# Shaping a minibinder against superoxide dismutase

A tryptophan on one of the target's helices marks this site on superoxide dismutase, the enzyme that turns superoxide into oxygen and hydrogen peroxide. The binder is a three-helix protein of 63 residues. All structures and binding effects here come from computer prediction, not from the bench.

Target sequence: MDVHDLLSNLDQVPEAKRQAVINNGGGHANHSLFWSIMSPNGGELGGEIAAAITSTFGSHEAAKEQFVTAATTRFGSGWAWLVLGDSGLEIYSTANQDSPIMQGHTPLLGVDVWEHAYYLKYQNLRPAYVEAWTNVINWTRVNELYIANA

Starting binder: LDERKELIAALAINRYFKKNPGKTFRDLTIEEMKRALREAGFIGDYSEEDVERILKAFKEALQ

Each design makes three swaps in the reference, the best binder so far, so explanations that single out one swap are inferences. Target residues are called so; all others belong to the binder.

## Design 1

Q: Relative to the starting reference, is the L11->F, Y46->F, L62->F design predicted to bind more tightly or more loosely?

A: Much more loosely. On helix 1, L11 rests against target F34, W35 and M38. Phenylalanine also reaches target Y129 and W133, but may fit this hydrophobic pocket poorly. Loop residue F46 nearly loses target P40, while F62 stays on target L120.

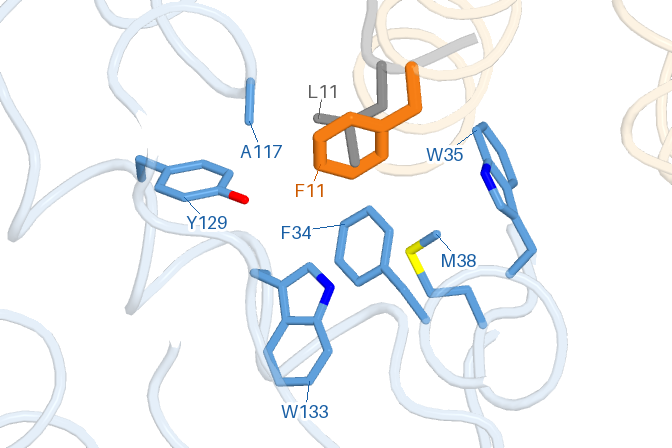
L11->F beside target F34, W35, M38, Y129 and W133, with the old side chain gray, the new one orange and target residues blue. In every panel, a dashed line is a polar contact in that particular model; the discussion ignores those that don't recur across predictions.

## Design 2

Q: Is predicted binding worse after N14->E, K18->E and F58->L?

A: No, it is better. On helix 1, N14 hydrogen-bonds to the backbone of target H116 and A117. E14 instead lies against target A117 and L120 and bonds to the latter's backbone, where an amide may suit its carboxylate. E18 still only grazes target H116, and position 58 remains without lasting contact. All three swaps enter the reference.

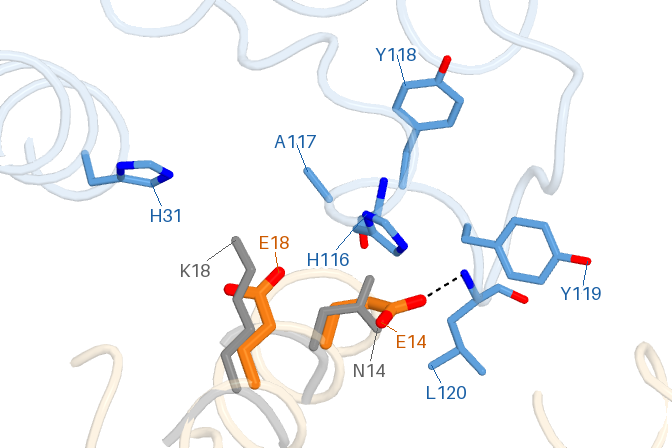
N14->E and K18->E near target H116, A117 and L120.

## Design 3

Q: Would A10->S, E14->D and E18->S hurt the binder's modelled grip?

A: No, it should hold steady. The shorter D14 bonds to the backbone of target Y119 and L120, suggesting that either acid serves. S10 stays against target K121, and S18 gives up only a faint contact. The reference stands.

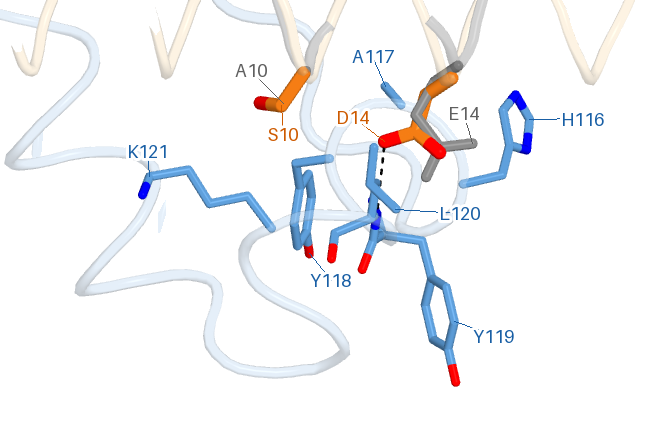
E14->D and A10->S near target Y119, L120 and K121.

## Design 4

Q: Are L11->D, E14->F and F42->M expected to make the binder engage more strongly?

A: No, far less strongly. No reliable bound arrangement emerges, so the new contacts are unknown. Burying aspartate where leucine meets target F34, W35, M38 and Y129 is probably costly, and the F14 side chain cannot replace glutamate's hydrogen bond.

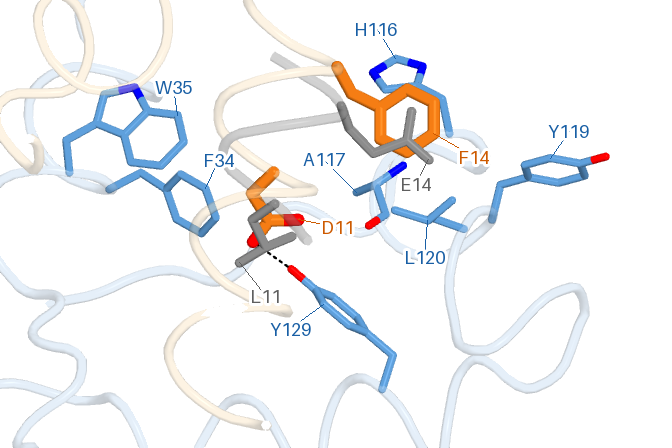
L11->D and E14->F with target F34, W35, A117, L120 and Y129.

## Design 5

Q: Up, down or flat: where do R4->Q, E6->R and E18->V send predicted binding?

A: Down. On helix 1, E6 forms a salt bridge with target K121. Arginine puts like charges together instead, the likeliest cause. Q4 keeps most of its predecessor's neighbours and bonds to the backbone of target N135, while position 18 remains peripheral.

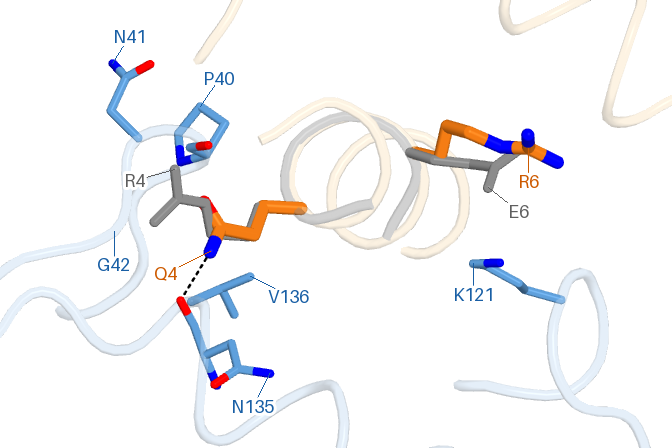
R4->Q and E6->R near target P40, K121, N135 and V136.

## Design 6

Q: Compared with the reference, has predicted binding improved with R4->Y, K5->Y and A10->L?

A: No, it has declined sharply. Y4 leaves target G42 and N135 for target M38 and S39, L10 reaches target L120, and Y5 finds no steady partner. The binder shifts, perhaps to accommodate the bulk on helix 1. E3 loses its salt bridge to target K121, and L7 loses target A132 and V136.

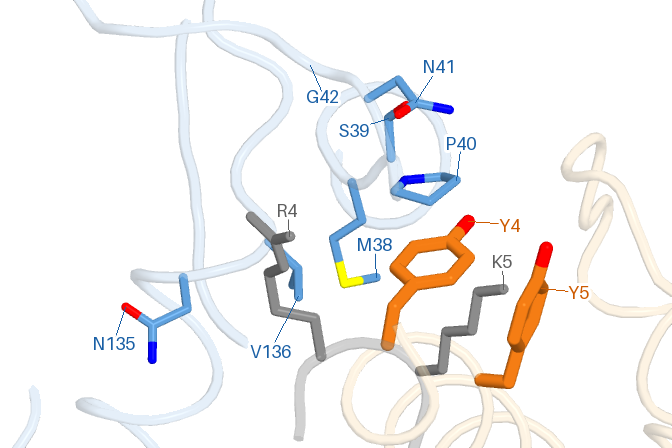
R4->Y and K5->Y near target M38, S39, P40 and V136.

## Design 7

Q: Is the D2->Y, I8->M, L11->M design modelled as a tighter or a looser binder than the reference?

A: Far looser. Both methionines keep the old contacts, and M11 adds target W133, while Y2 has no stable partner. Flexible chains may seat helix 1 less well than branched ones: L7 slips off target V136, and the bridge from E3 to target K121 breaks.

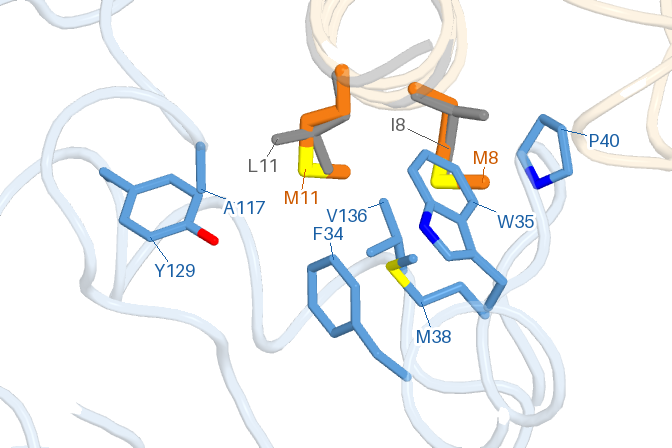
L11->M and I8->M among target F34, W35, M38, P40 and V136.

## Design 8

Q: Do I30->V, E52->R and L62->Q make this a worse binder in the prediction?

A: No, it binds about the same. Positions 30 and 52 make no lasting target contact before or after. At the end of helix 3, Q62 turns a glancing touch on target L120 into packing and a backbone hydrogen bond, without evident benefit. The swaps are not kept.

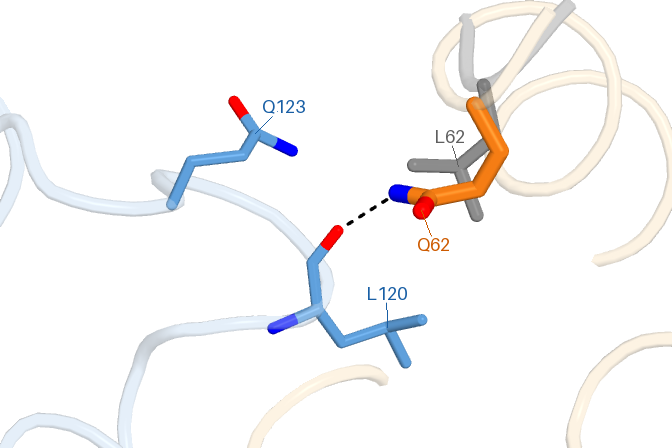
L62->Q beside target L120 and Q123.

## Design 9

Q: Would A12->P, E18->Q and F25->K hurt the predicted grip?

A: Yes, they would weaken it. Loop residue F25 covers target L120, and lysine abandons that hydrophobic contact. P12 meets target W35, but proline lacks a backbone amide hydrogen and may strain helix 1. Either cost could outweigh Q18's new hydrogen bond to target H116.

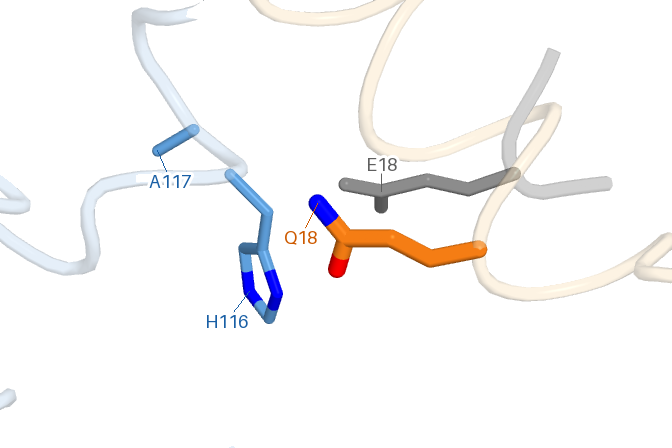
E18->Q beside target H116 and A117.

## Design 10

Q: Will R4->Y, L11->M and D45->M strengthen the modelled engagement?

A: No, it becomes much weaker. M11 touches the same residues as leucine, so any cost there may lie in shape. In the loop, M45 cannot keep aspartate's hydrogen bond to target N41. Y4 loses target G42, Y46 leaves target P40, and E3 parts from target K121.

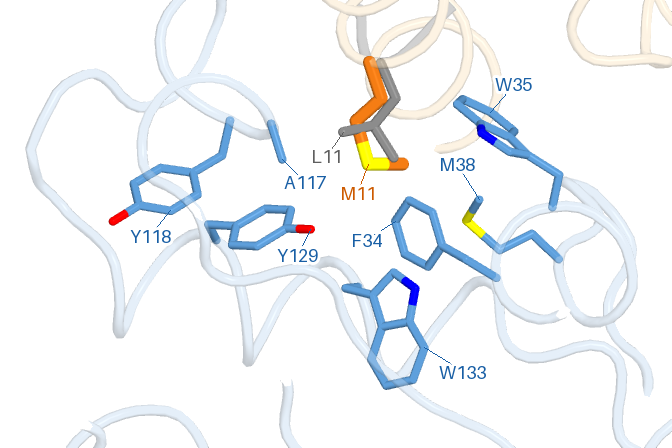
L11->M among target F34, W35, M38 and Y129.

## Design 11

Q: Up, down or flat: how does computed binding move with K5->A, L11->M and R15->T?

A: Far down. The long R15 side chain lies against target W35, a contact the short threonine loses. Position 5 remains marginal. M11 again keeps leucine's neighbours while E3 loses target K121. This recurring pattern casts suspicion on methionine, although it is never tested alone.

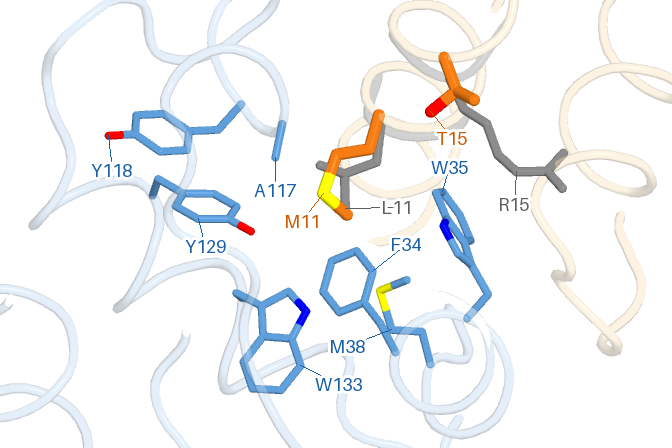
L11->M and R15->T near target F34, W35, M38 and Y129.

## Design 12

Q: Does the A40->V, D45->Y, L62->N version improve on the reference's predicted binding?

A: Yes, binding improves. On helix 2, V40 offers target W35 a larger hydrophobic surface. Y45 trades a hydrogen bond to target N41 for packing and stays on target P40; aromatic rings often sit well on proline. N62 bonds to the backbone of target L120, but Q62 did so without a gain, so the other swaps may matter more. All three join the reference.

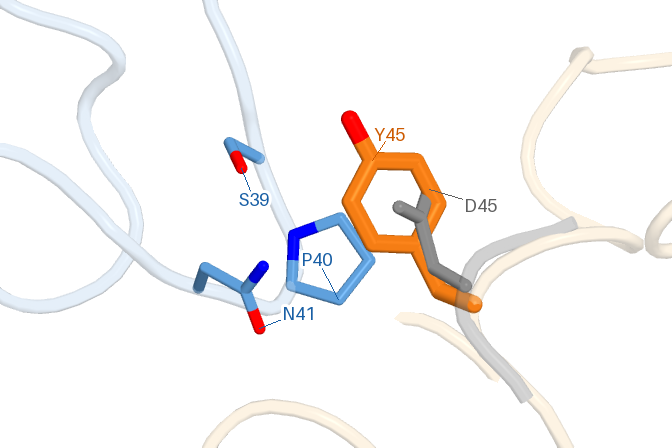
D45->Y beside target S39, P40 and N41.

## Design 13

Q: Is the binder expected to be worse after I43->L, E48->D and A61->E?

A: No, about the same. Loop position 43 and helix 3 position 48 have no steady target partners, and E61 loses only alanine's light touch on target Q123. L7 loses target K121 at no apparent cost. The reference is unchanged.

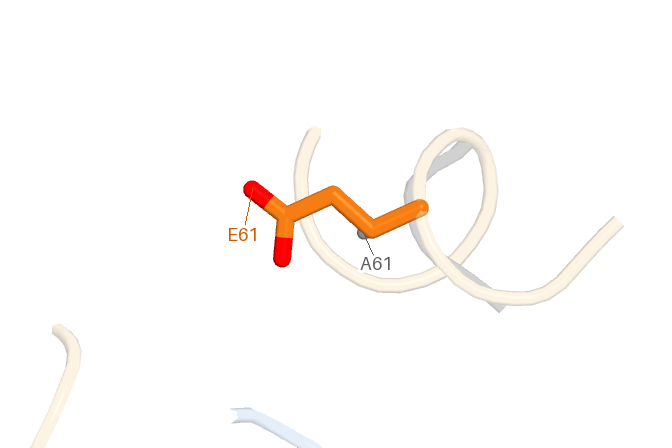
A61->E, with no target residue close enough to draw.

## Design 14

Q: Would L7->F, E14->F and F17->E hurt the computed grip?

A: Yes, severely. L7 nestles among target Y122, Y129, A132, W133 and V136. F7 keeps these neighbours but may crowd them. F14 loses both packing and the hydrogen bond at target L120, which position 17 also stops brushing. E3's bridge to target K121 disappears too.

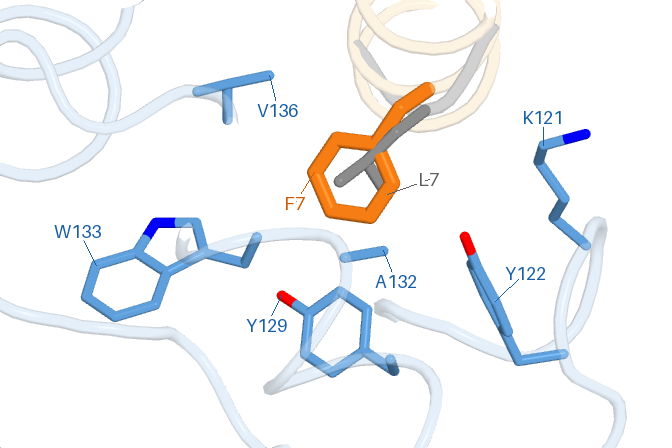
L7->F among target Y122, Y129, A132, W133 and V136.

## Design 15

Q: Are L7->I, L11->Q and I13->R predicted to let the binder engage more strongly?

A: No, much less strongly. The binder cannot be placed with confidence, leaving only chemistry as a guide. Q11 would bring a polar amide into an aromatic pocket, R13 would put charge beside target L120, and I7 would reshape a well-surrounded side chain.

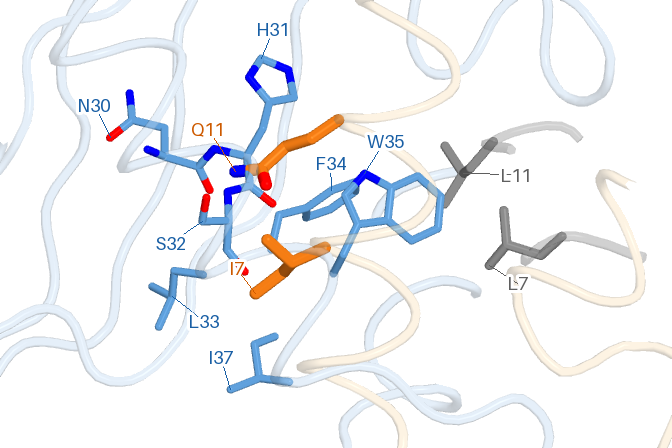
L7->I and L11->Q laid onto the earlier design's pose, near target H31, F34 and W35.

## Design 16

Q: Up, down or flat: what do K5->Y, F17->L and G44->R do to predicted binding?

A: Up. K5 only skims target P40, whereas Y5 packs against it and hydrogen-bonds to target N41. Neighbouring R4 gains a bond to the backbone of target P40. L17 and R44 make no steady contact, so Y5 is the plausible contributor. It found no partner in design 6, so its setting seems to matter. All three swaps are carried forward.

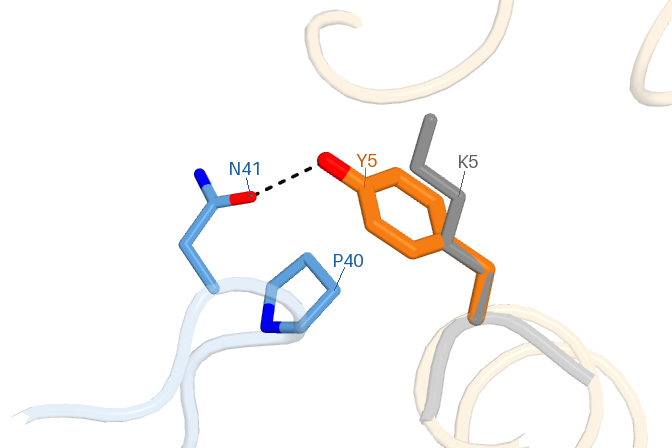
K5->Y beside target P40 and N41.

## Design 17

Q: Relative to the reference, is the R4->E, Y5->H, F42->M design predicted to be tighter or looser?

A: Neither; predicted affinity roughly matches. E4 and H5 lose the hydrogen bonds to the target loop but still rest on target P40. M42 leaves that proline while keeping target W35 and M38. The contacts do not explain why these losses cost so little. The reference stays.

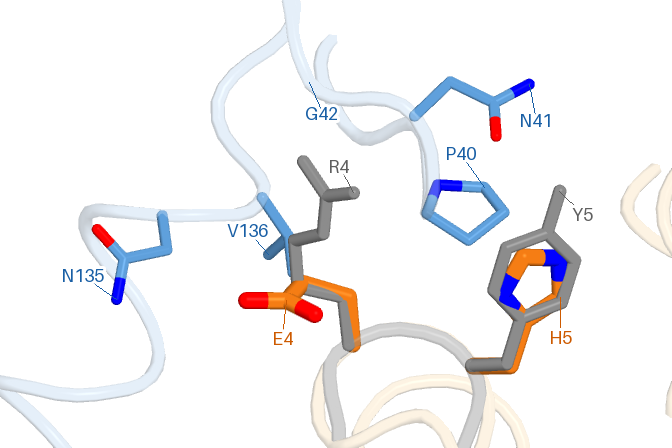
R4->E and Y5->H near target P40, N41 and V136.

## Design 18

Q: Compared with the reference, has modelled binding improved with E6->Q, E18->Q and L58->H?

A: No, it has declined. Neutral Q6 forfeits the salt bridge to target K121, echoing design 5, and L7 loses target K121 and Y122. Q18 keeps the hydrogen bond that E18 now makes to target H116, while H58 drops a faint contact with target L120. The lost charge pair is the simplest explanation.

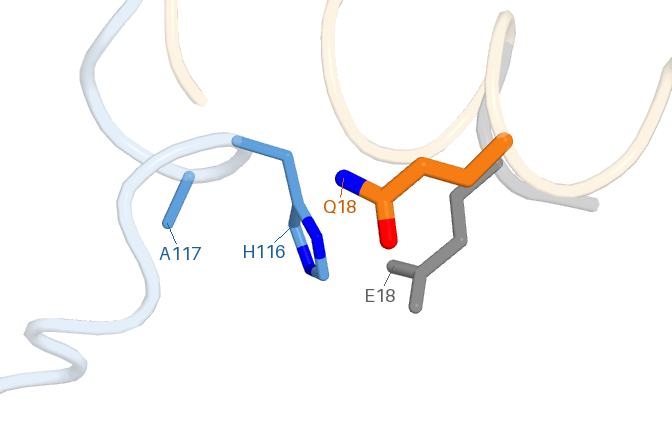
E18->Q beside target H116 and A117.

## The resulting binder

Design 16 is the best overall and is predicted to bind far better than the start, with a confidently modelled interface. It carries N14->E, K18->E and F58->L from design 2, A40->V, D45->Y and L62->N from design 12, and its own K5->Y, F17->L and G44->R.

Final sequence: LDERYELIAALAIERYLEKNPGKTFRDLTIEEMKRALREVGFIRYYSEEDVERILKALKEANQ

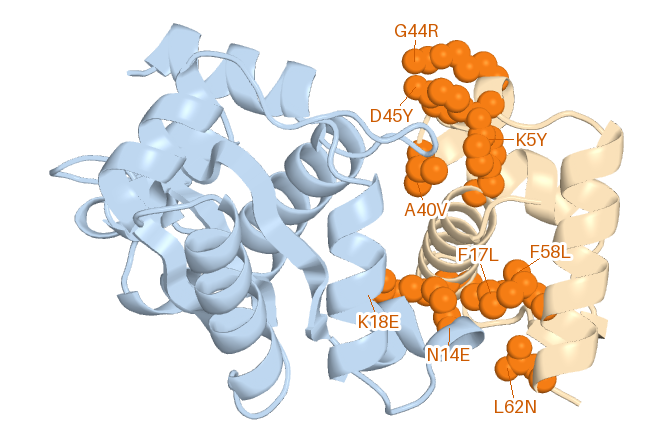
The whole final complex, with the target pale blue, the binder pale orange and side chains that differ from the start as orange spheres.

## What this target wants

The predictions favor leucines at positions 7 and 11 of helix 1, facing the hydrophobic surface around target F34, W35, Y129 and W133. They also favor acids at positions 3 and 6 to pair with target K121, and glutamate or aspartate at 14 to meet the backbone of target L120.

Around this core, the favored designs cover target L120 with I13 and F25, cover target W35 with hydrophobic residues at 40 and 42, and place tyrosines 5 and 45 against target P40. Each gain comes from grouped swaps, so individual credit is uncertain.

The predictions argue against aromatic, polar or methionine replacements for L11, reshaping L7, and removing the charge of E6. Less directly, they discourage bulky replacements at 4 and 10, phenylalanine at 14, proline within helix 1 and lysine at 25. Added contacts alone do not ensure better predicted binding; shape and charge appear to matter more.